# Minibinder replacements against a Gemmatimonadota arginine repressor

Target, the arginine repressor from Gemmatimonadota: MKIQRHAAILRVVRERRIESQDELREALSEEGFVVTQATLSRDIRELGLAKLADPQGGAYYAHPHRAALRPDLAQVLPALLVSVDGVGPLLVLKTASGSAGAVTEALDQAGWGEIMGTIAGDDTVLVITRSQKLREAIASRIEDLVRK

Starting binder: GPSELERYVRQFLEAKRDYQELFEKYGDSDDPDDRRELRERRRYQRKMSKLVMRAFEKERAQQ

Predicted starting complex, target first:
């Protein structure tokens, strides 16, 4: 029961965005685990889960070690970036197929203040900036990371 | 006037800001009404992001 419940908690927080313990409790109930709030709080502590800030706003439960192991931008861009282009204040990054999400996560983690937001498709990342000048500066920083 | 893409980008940024402000106030709340409002605002932000991407892809296909 406890081992199976812990495995379910880890799977749920990996696969879903869980913003509160009540949401986690509801998700576990859908999988057949009925737990008290006290039991769930203790499970969260024992599993080392934490509520981590989302760079795009809000927070969610995750294992800190997995969040800390997210690839940084200097590792991700050389491996996954195909091209850099732009339209006005929008930076357009083409990525390997299915990889836009990973590139977006690395950009969000880098915390560059010039970026107002990012949007990922399958192989395309749109990076929103305030101006074409800032977009060009960010593009240059990205190209420098790829060339290293 | 502004293009469809420009309009959706502005709506996305507004939705993102609105969600962030709401989360700062109620992000730790267990009140069901607060949780529902947060989910609705994040869902709306995601809807706007999909519309931006579609509009962008549409403009590229026309060039």
């Amino acid at each position: 029961m406890k081992i199976q419940r812990h495995a379910a908690i880890l799977r749920v927080v990996r696969e879903r965005r869980i913003e509160s313990q009540d949401e986690l409790r509801e998700a576990l109930s859908e999988e057949g685990f009925v737990v008290t709030q006290a039991t769930l709080s203790r499970d969260i502590r024992e599993l080392g889960l934490a509520k981590l800030a989302d760079p795009q706003g809000g927070a969610y439960y995750a294992h800190p070690h997995r969040a800390a192991l997210r690839p940084d931008l200097a590792q991700v861009l050389p491996a996954l970036l195909v091209s850099v282009d732009g339209v006005g204040p929008l930076l357009v990054l083409k990525t390997a197929s299915g990889s836009a999400g990973a590139v977006t996560e690395a950009l969000d983690q880098a915390g560059w203040g010039e970026i107002m937001g990012t949007i990922a498709g399958d192989d395309t990342v749109l990076v929103i900036t305030r101006s074409q000048k800032l977009r060009e500066a960010i593009a240059s920083r990205i190209e420098d990371l790829v060339r290293k | 006037g502004p293009s469809e893409l420009e309009r959706y980008v502005r709506q996305f940024l507004e939705a993102k800001r609105d969600y962030q402000e709401l989360f700062e106030k109620y992000g730790d709340s267990d009140d069901p009404d607060d949780r529902r409002e947060l989910r609705e605002r994040r869902r709306y932000q995601r809807k706007m992001s999909k519309l931006v991407m579609r509009a962008f892809e549409k403009e590229r296909a026309q060039q």

All structures and binding effects here are computed predictions, not measurements.

## Step 1: F23->L and Q45->S

Binder F23 packs against target G58 and A59, while binder Q45 grazes target Q56. Owing to these replacements, the complex is predicted to weaken relative to the starting design, which remains the running best. Neither new residue keeps a steady contact, and the binder shifts, losing hydrogen bonds to target E19 and K51. The aromatic ring may have steadied this end, but the paired edits cannot be separated.

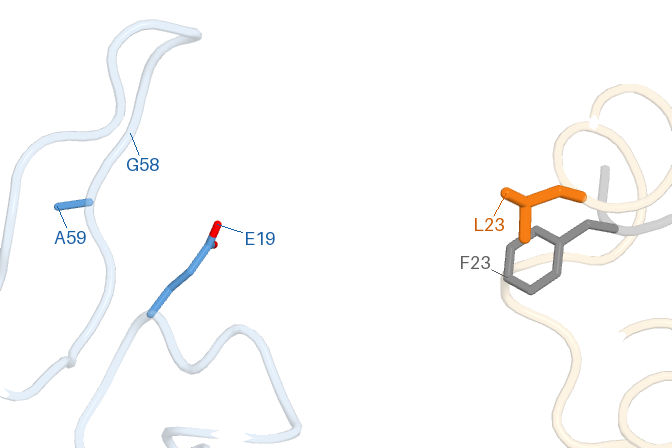
F23->L near target E19, G58 and A59, with the old side chain gray, the new one orange and target residues blue. Each close-up shows one of several predicted models, with close polar atoms joined by dashes; the discussion ignores those that don't recur across predictions.

## Step 2: R35->S

Binder R35 forms salt bridges with target E19 and E23 and rests against target S20. The predicted consequence is roughly preserved binding, and the running best is unchanged. The serine hydrogen-bonds to target S20 and touches target D22, which may offset the lost charge pairing.

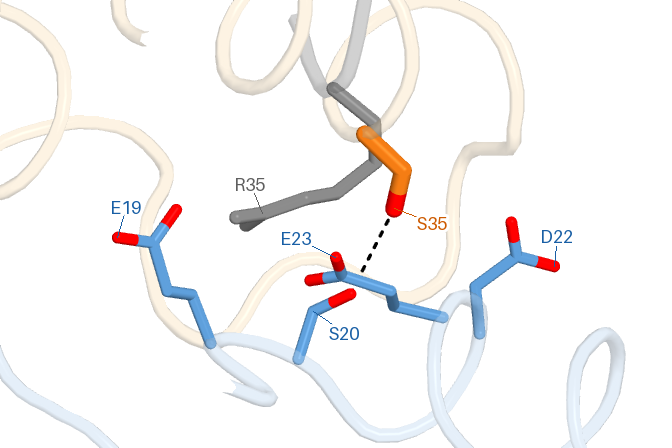
R35->S with target E19, S20, D22 and E23.

## Step 3: L38->Y

Binder L38 only brushes target E19. In the presence of tyrosine, predicted binding appears diminished, so the replacement is dropped. The ring finds no lasting partner, although binder R35 now touches target D22. The contacts do not explain the decline.

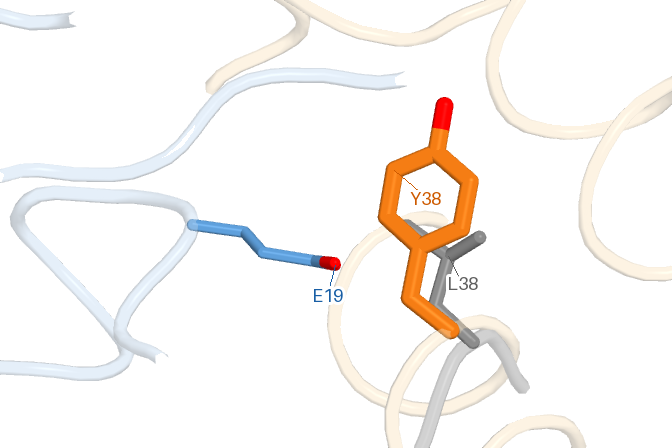
L38->Y beside target E19.

## Step 4: S49->F

Binder S49, on the second helix, lies against target I119. Owing to this replacement, the modelled complex weakens sharply, and the edit is discarded. No reliable binding arrangement emerges. Phenylalanine can pair well with isoleucine, but there may be too little room here for a ring.

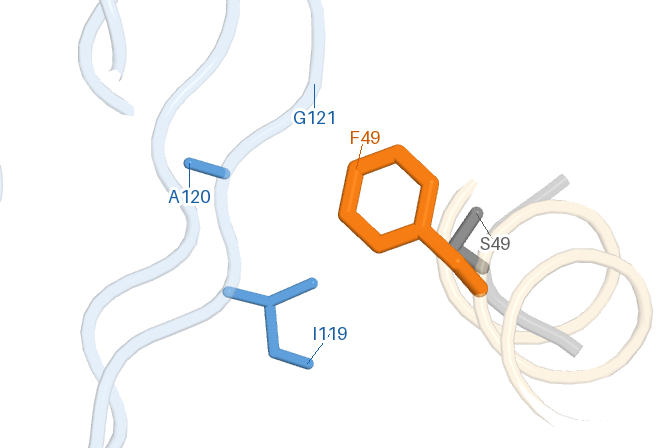
S49->F with target I119, A120 and G121.

## Step 5: L38->Q and F56->H

Binder L38 skims target E19, and binder F56 sits on target V92 and L126. The expected consequence is much weaker binding, and neither edit is kept. The binder can no longer be placed with confidence. Polar histidine plausibly suits these hydrophobic strand residues poorly, though the glutamine may contribute too.

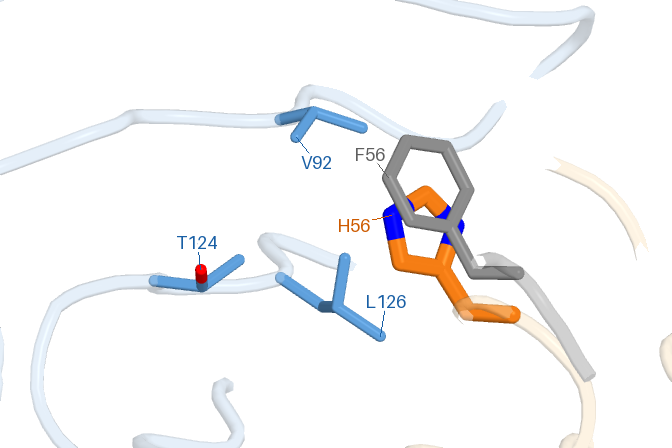
F56->H with target V92, T124 and L126.

## Step 6: K16->E and S49->V

Binder K16 leans on target Q56, and binder S49 on target I119. With both replaced, predicted binding appears greatly diminished, and the running best stands. The bound position is too uncertain to assign contacts. Either the charge reversal or the branched valine, which favors helices only weakly, could be responsible.

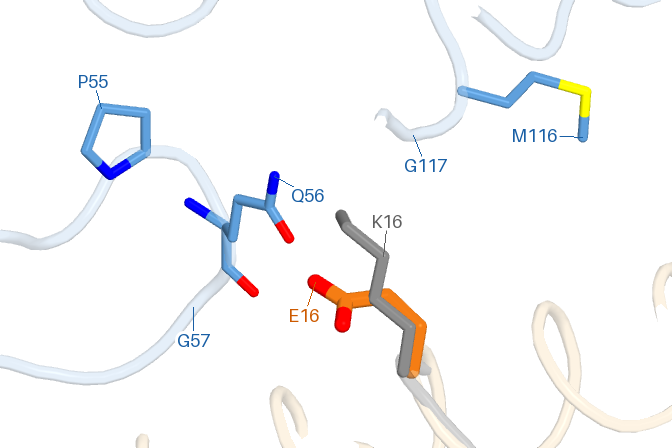
K16->E, overlaid on the earlier design's pose, with target P55, Q56, G57, M116 and G117.

## Step 7: V52->A

Binder V52, on the second helix, presses against target I119. Owing to this replacement, the complex is predicted to strengthen, and the variant becomes the running best. Alanine hardly reaches that isoleucine, but binder M53 gains contact with target G121. The smaller, helix-friendly residue may let its neighbor settle closer to the target.

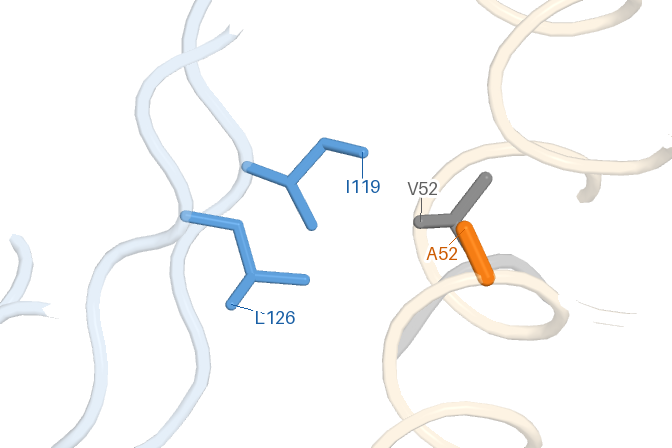
V52->A with target I119 and L126.

## Step 8: Y19->H

Binder Y19 hydrogen-bonds to target E19 and lies against target G57. The computed consequence is about the same binding, so the running best retains tyrosine. Histidine makes no steady contact, binder R35 loses its salt bridge to target E19, and binder R46 approaches the like-charged target R17. These changes cost little, suggesting that the polar contacts to target E19 are dispensable.

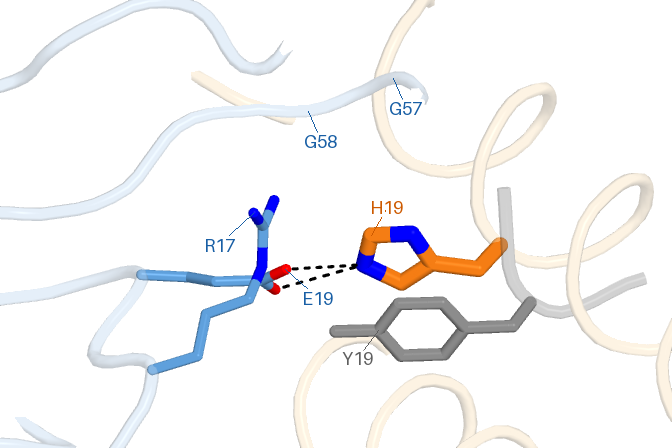
Y19->H with target R17, E19, G57 and G58.

## Step 9: V9->H

Binder V9, on the first helix, meets target I128. In the presence of histidine, modelled binding appears severely diminished, and valine stays. No dependable docking is found, probably because a larger, polar ring fits badly against this hydrophobic surface.

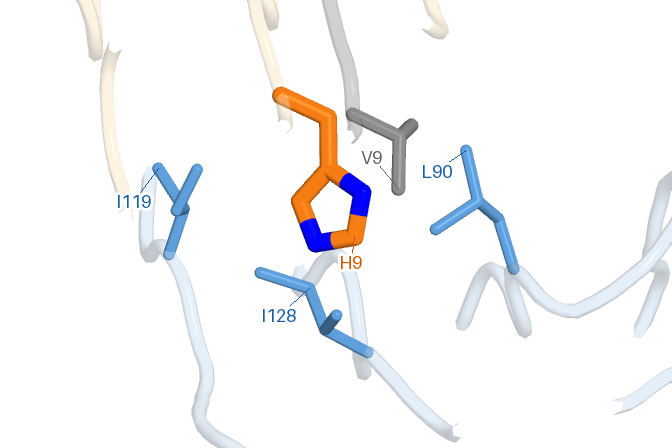
V9->H with target L90, I119 and I128.

## Step 10: F56->R

In the running best, binder F56 covers target V92, T124 and L126. Owing to this replacement, the predicted complex weakens greatly, and the edit is set aside. Arginine still reaches target V92 and L126 but leaves T124. Binder V9 gains target L90, while binder R35 loses its salt bridge to target E19. A flexible, charged chain seems a poor substitute for a flat hydrophobic ring.

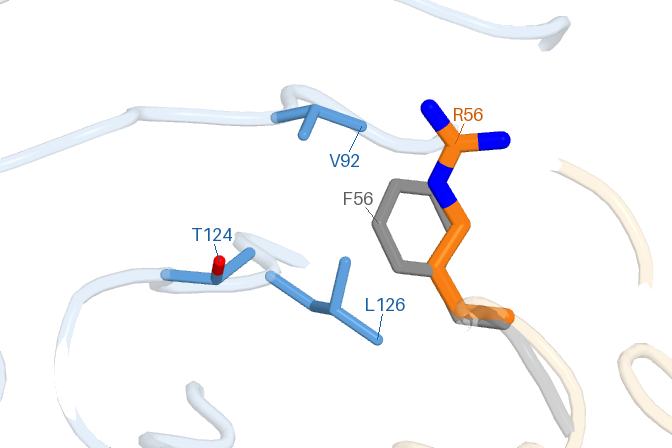
F56->R with target V92, T124 and L126.

## Step 11: R42->Y

Binder R42 forms a salt bridge with target E19 but also lies against the positively charged target R17. The predicted consequence is stronger binding, giving a new running best. Tyrosine hydrogen-bonds to target E15 and packs against target E15 and R16.

The binder also shifts. Its Y19 trades target E19 for the backbone of target E15, its F23 moves from target G58 and A59 to R16, and its D28 pairs with target R17. Relief of charge repulsion and the new packing probably both help.

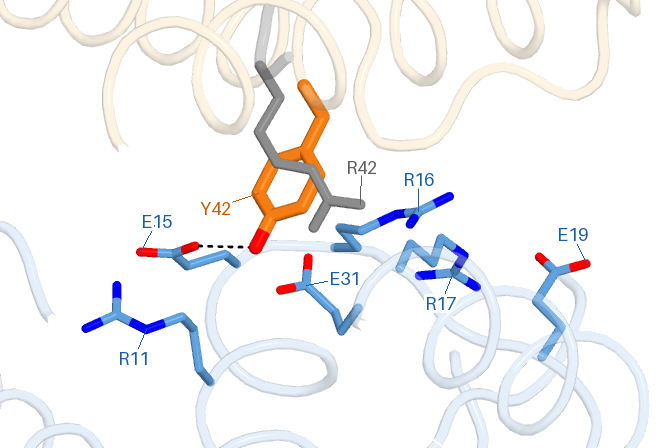
R42->Y with target R11, E15, R16, R17, E19 and E31.

## Step 12: D28->K and R43->K

Binder D28, in the loop between the helices, has a salt bridge with target R17 but sits near the like-charged target D54. Binder R43 grazes target E30. With both lysines present, predicted binding appears enhanced, and this becomes the running best. Binder K28 only brushes target R17, D54 and Q56, while binder K43 packs against target E30. Less repulsion from target D54 or a closer fit to target E30 could explain the gain, but neither edit is isolated.

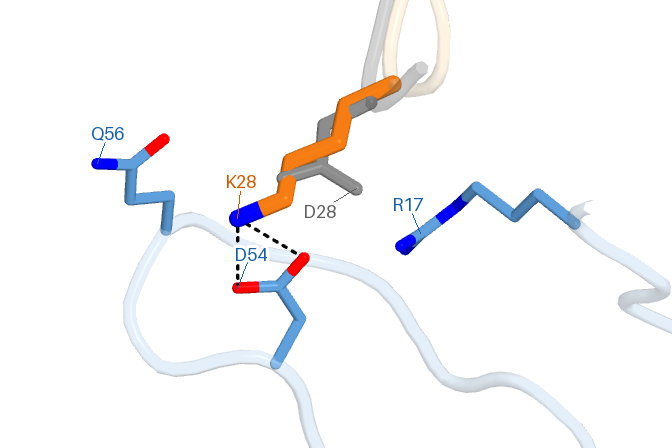
D28->K with target R17, D54 and Q56.

## Step 13: R39->P

Binder R39, within the second helix, forms a salt bridge with target E30 and lies near the like-charged target R16. Owing to proline, the complex is expected to weaken drastically, and the edit is dropped. Proline holds no steady contact. Binder F23 gains target E15, but binder R35 loses its salt bridge to target E23 and binder F12 leaves target G117. Lacking a backbone NH, proline probably distorts the helix as well as removing a charge pair.

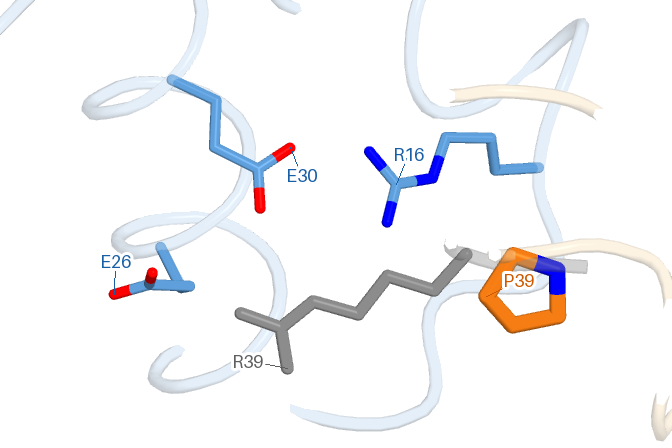
R39->P with target R16, E26 and E30.

## Step 14: F56->M

Binder F56 rests on target V92, T124 and L126. The modelled consequence is far weaker binding, so phenylalanine stays. Methionine keeps target V92 and L126 but misses T124, and binder F12 loses target G117. New contacts elsewhere, including a salt bridge from binder R60 to target D85, do not compensate. Taken with histidine and arginine, this suggests that the site needs a broad nonpolar ring, beyond hydrophobicity alone.

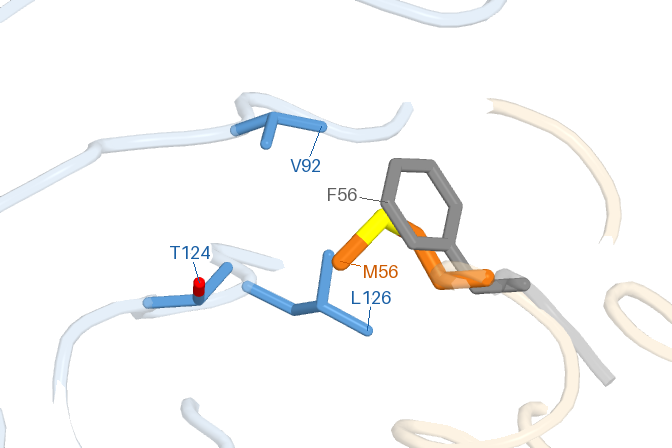
F56->M with target V92, T124 and L126.

## Step 15: F12->H and R46->K

Binder F12 packs against target G117, I119 and I128. Binder R46 forms a salt bridge with target E31 and rests against the like-charged target R11. With both replaced, computed binding appears greatly diminished, and neither edit is kept. Histidine retains target I119 and hydrogen-bonds to the backbone of target T118, but gives up G117 and I128. Lysine loses the salt bridge yet stays near target R11. Lost hydrophobic cover, lost charge pairing or both may be the cause.

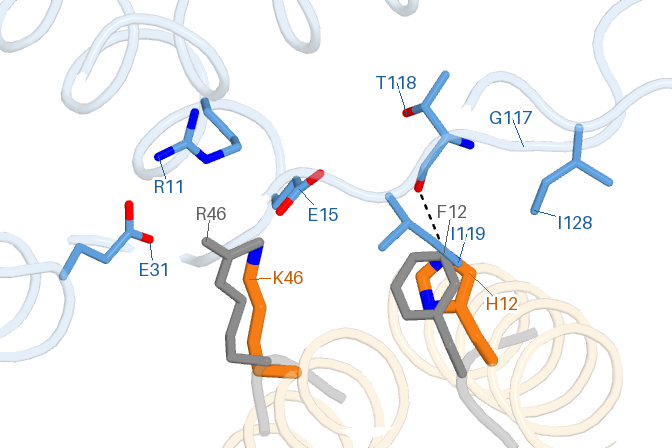
F12->H and R46->K with target R11, E15, E31, G117, T118, I119 and I128.

## Step 16: K28->L

Binder K28 lightly touches target R17, D54 and Q56. Owing to leucine, the predicted complex weakens sharply, and the running best stands. Leucine still skims target R17 and D54, while binder F12 loses target G117. These small changes hardly explain so large a drop, though lysine's charge may suit the polar surroundings.

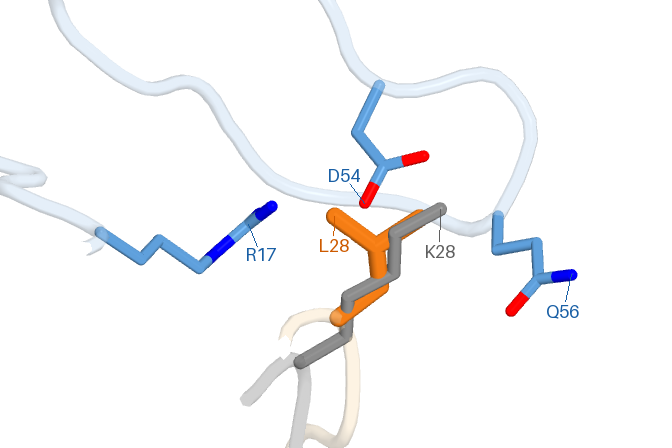
K28->L with target R17, D54 and Q56.

## Step 17: L13->E and F23->H

Binder L13 packs against target M116 and I128, and binder F23 against target R16 and R17. The expected consequence is much weaker binding, and the pair is discarded. No trustworthy bound arrangement results. Burying glutamate against hydrophobic residues is probably costly, and histidine may pack less well on the arginines, but their shares are unknown.

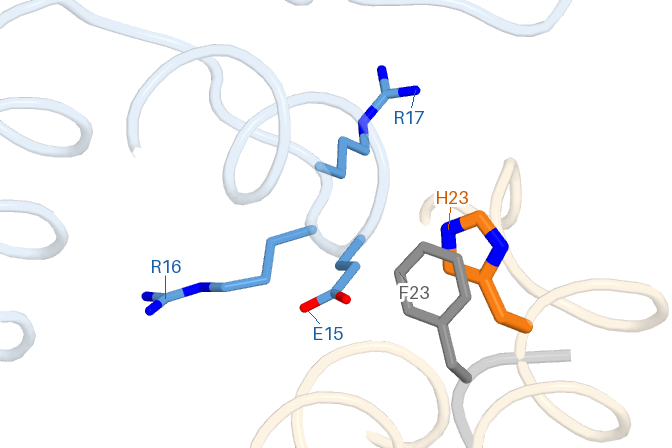
F23->H with target E15, R16 and R17.

## Step 18: K28->L and S49->G

Binder K28 grazes target R17, D54 and Q56, and binder S49 now only skims target I119 and A120. In the presence of these replacements, predicted binding appears far lower, and neither is kept. Leucine packs against target Y60 and glycine brushes target I119, while binder F12 and K43 lose target G117 and E30, respectively. Glycine may loosen the helix, but K28->L alone already causes a large drop.

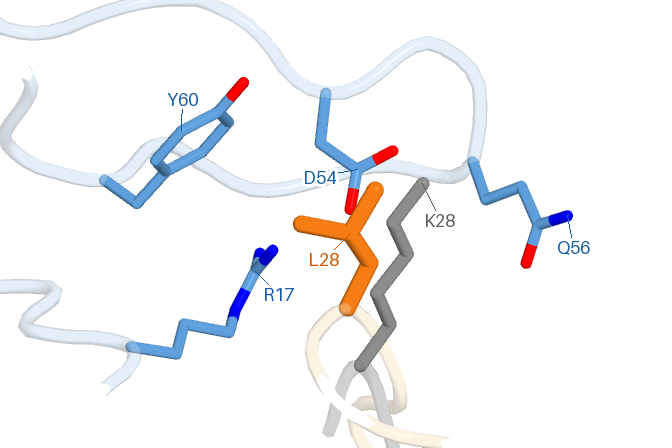
K28->L with target R17, D54, Q56 and Y60.

## The final design

The overall best comes from step 12 and carries V52->A, R42->Y, D28->K and R43->K. Its interface is modelled with confidence, and it is predicted to bind far better than the start.

Final binder: GPSELERYVRQFLEAKRDYQELFEKYGKSDDPDDRRELRERYKYQRKMSKLAMRAFEKERAQQ

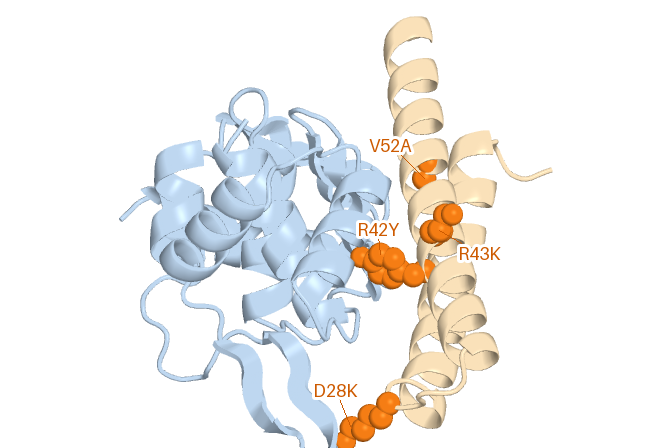
The final complex, with the target pale blue, the binder pale orange and side chains that differ from the start as orange spheres.

## What this target wants from a binder

The predictions favor hydrophobic cover over target V92, M116, I119, L126 and I128, supplied by binder V9, F12, L13, M53 and F56. The clearest single-edit evidence supports a compact nonpolar residue at binder position 9 and phenylalanine at 56. Nearby, they favor alanine at 52 and keeping serine at 49.

On the target's charged surface, they favor binder Y42 against target E15 and R16, with binder F23 on target R16 and R17. Binder R39, K43 and R46 face target E30 and E31, and lysine is preferred to leucine at binder position 28. Binder positions 19 and 35 appear more tolerant, at least before the shift in step 11.

The predictions argue against polar or charged residues on the hydrophobic patch, bulk at binder position 49, proline within the second helix, and arginine at binder position 42 beside target R17.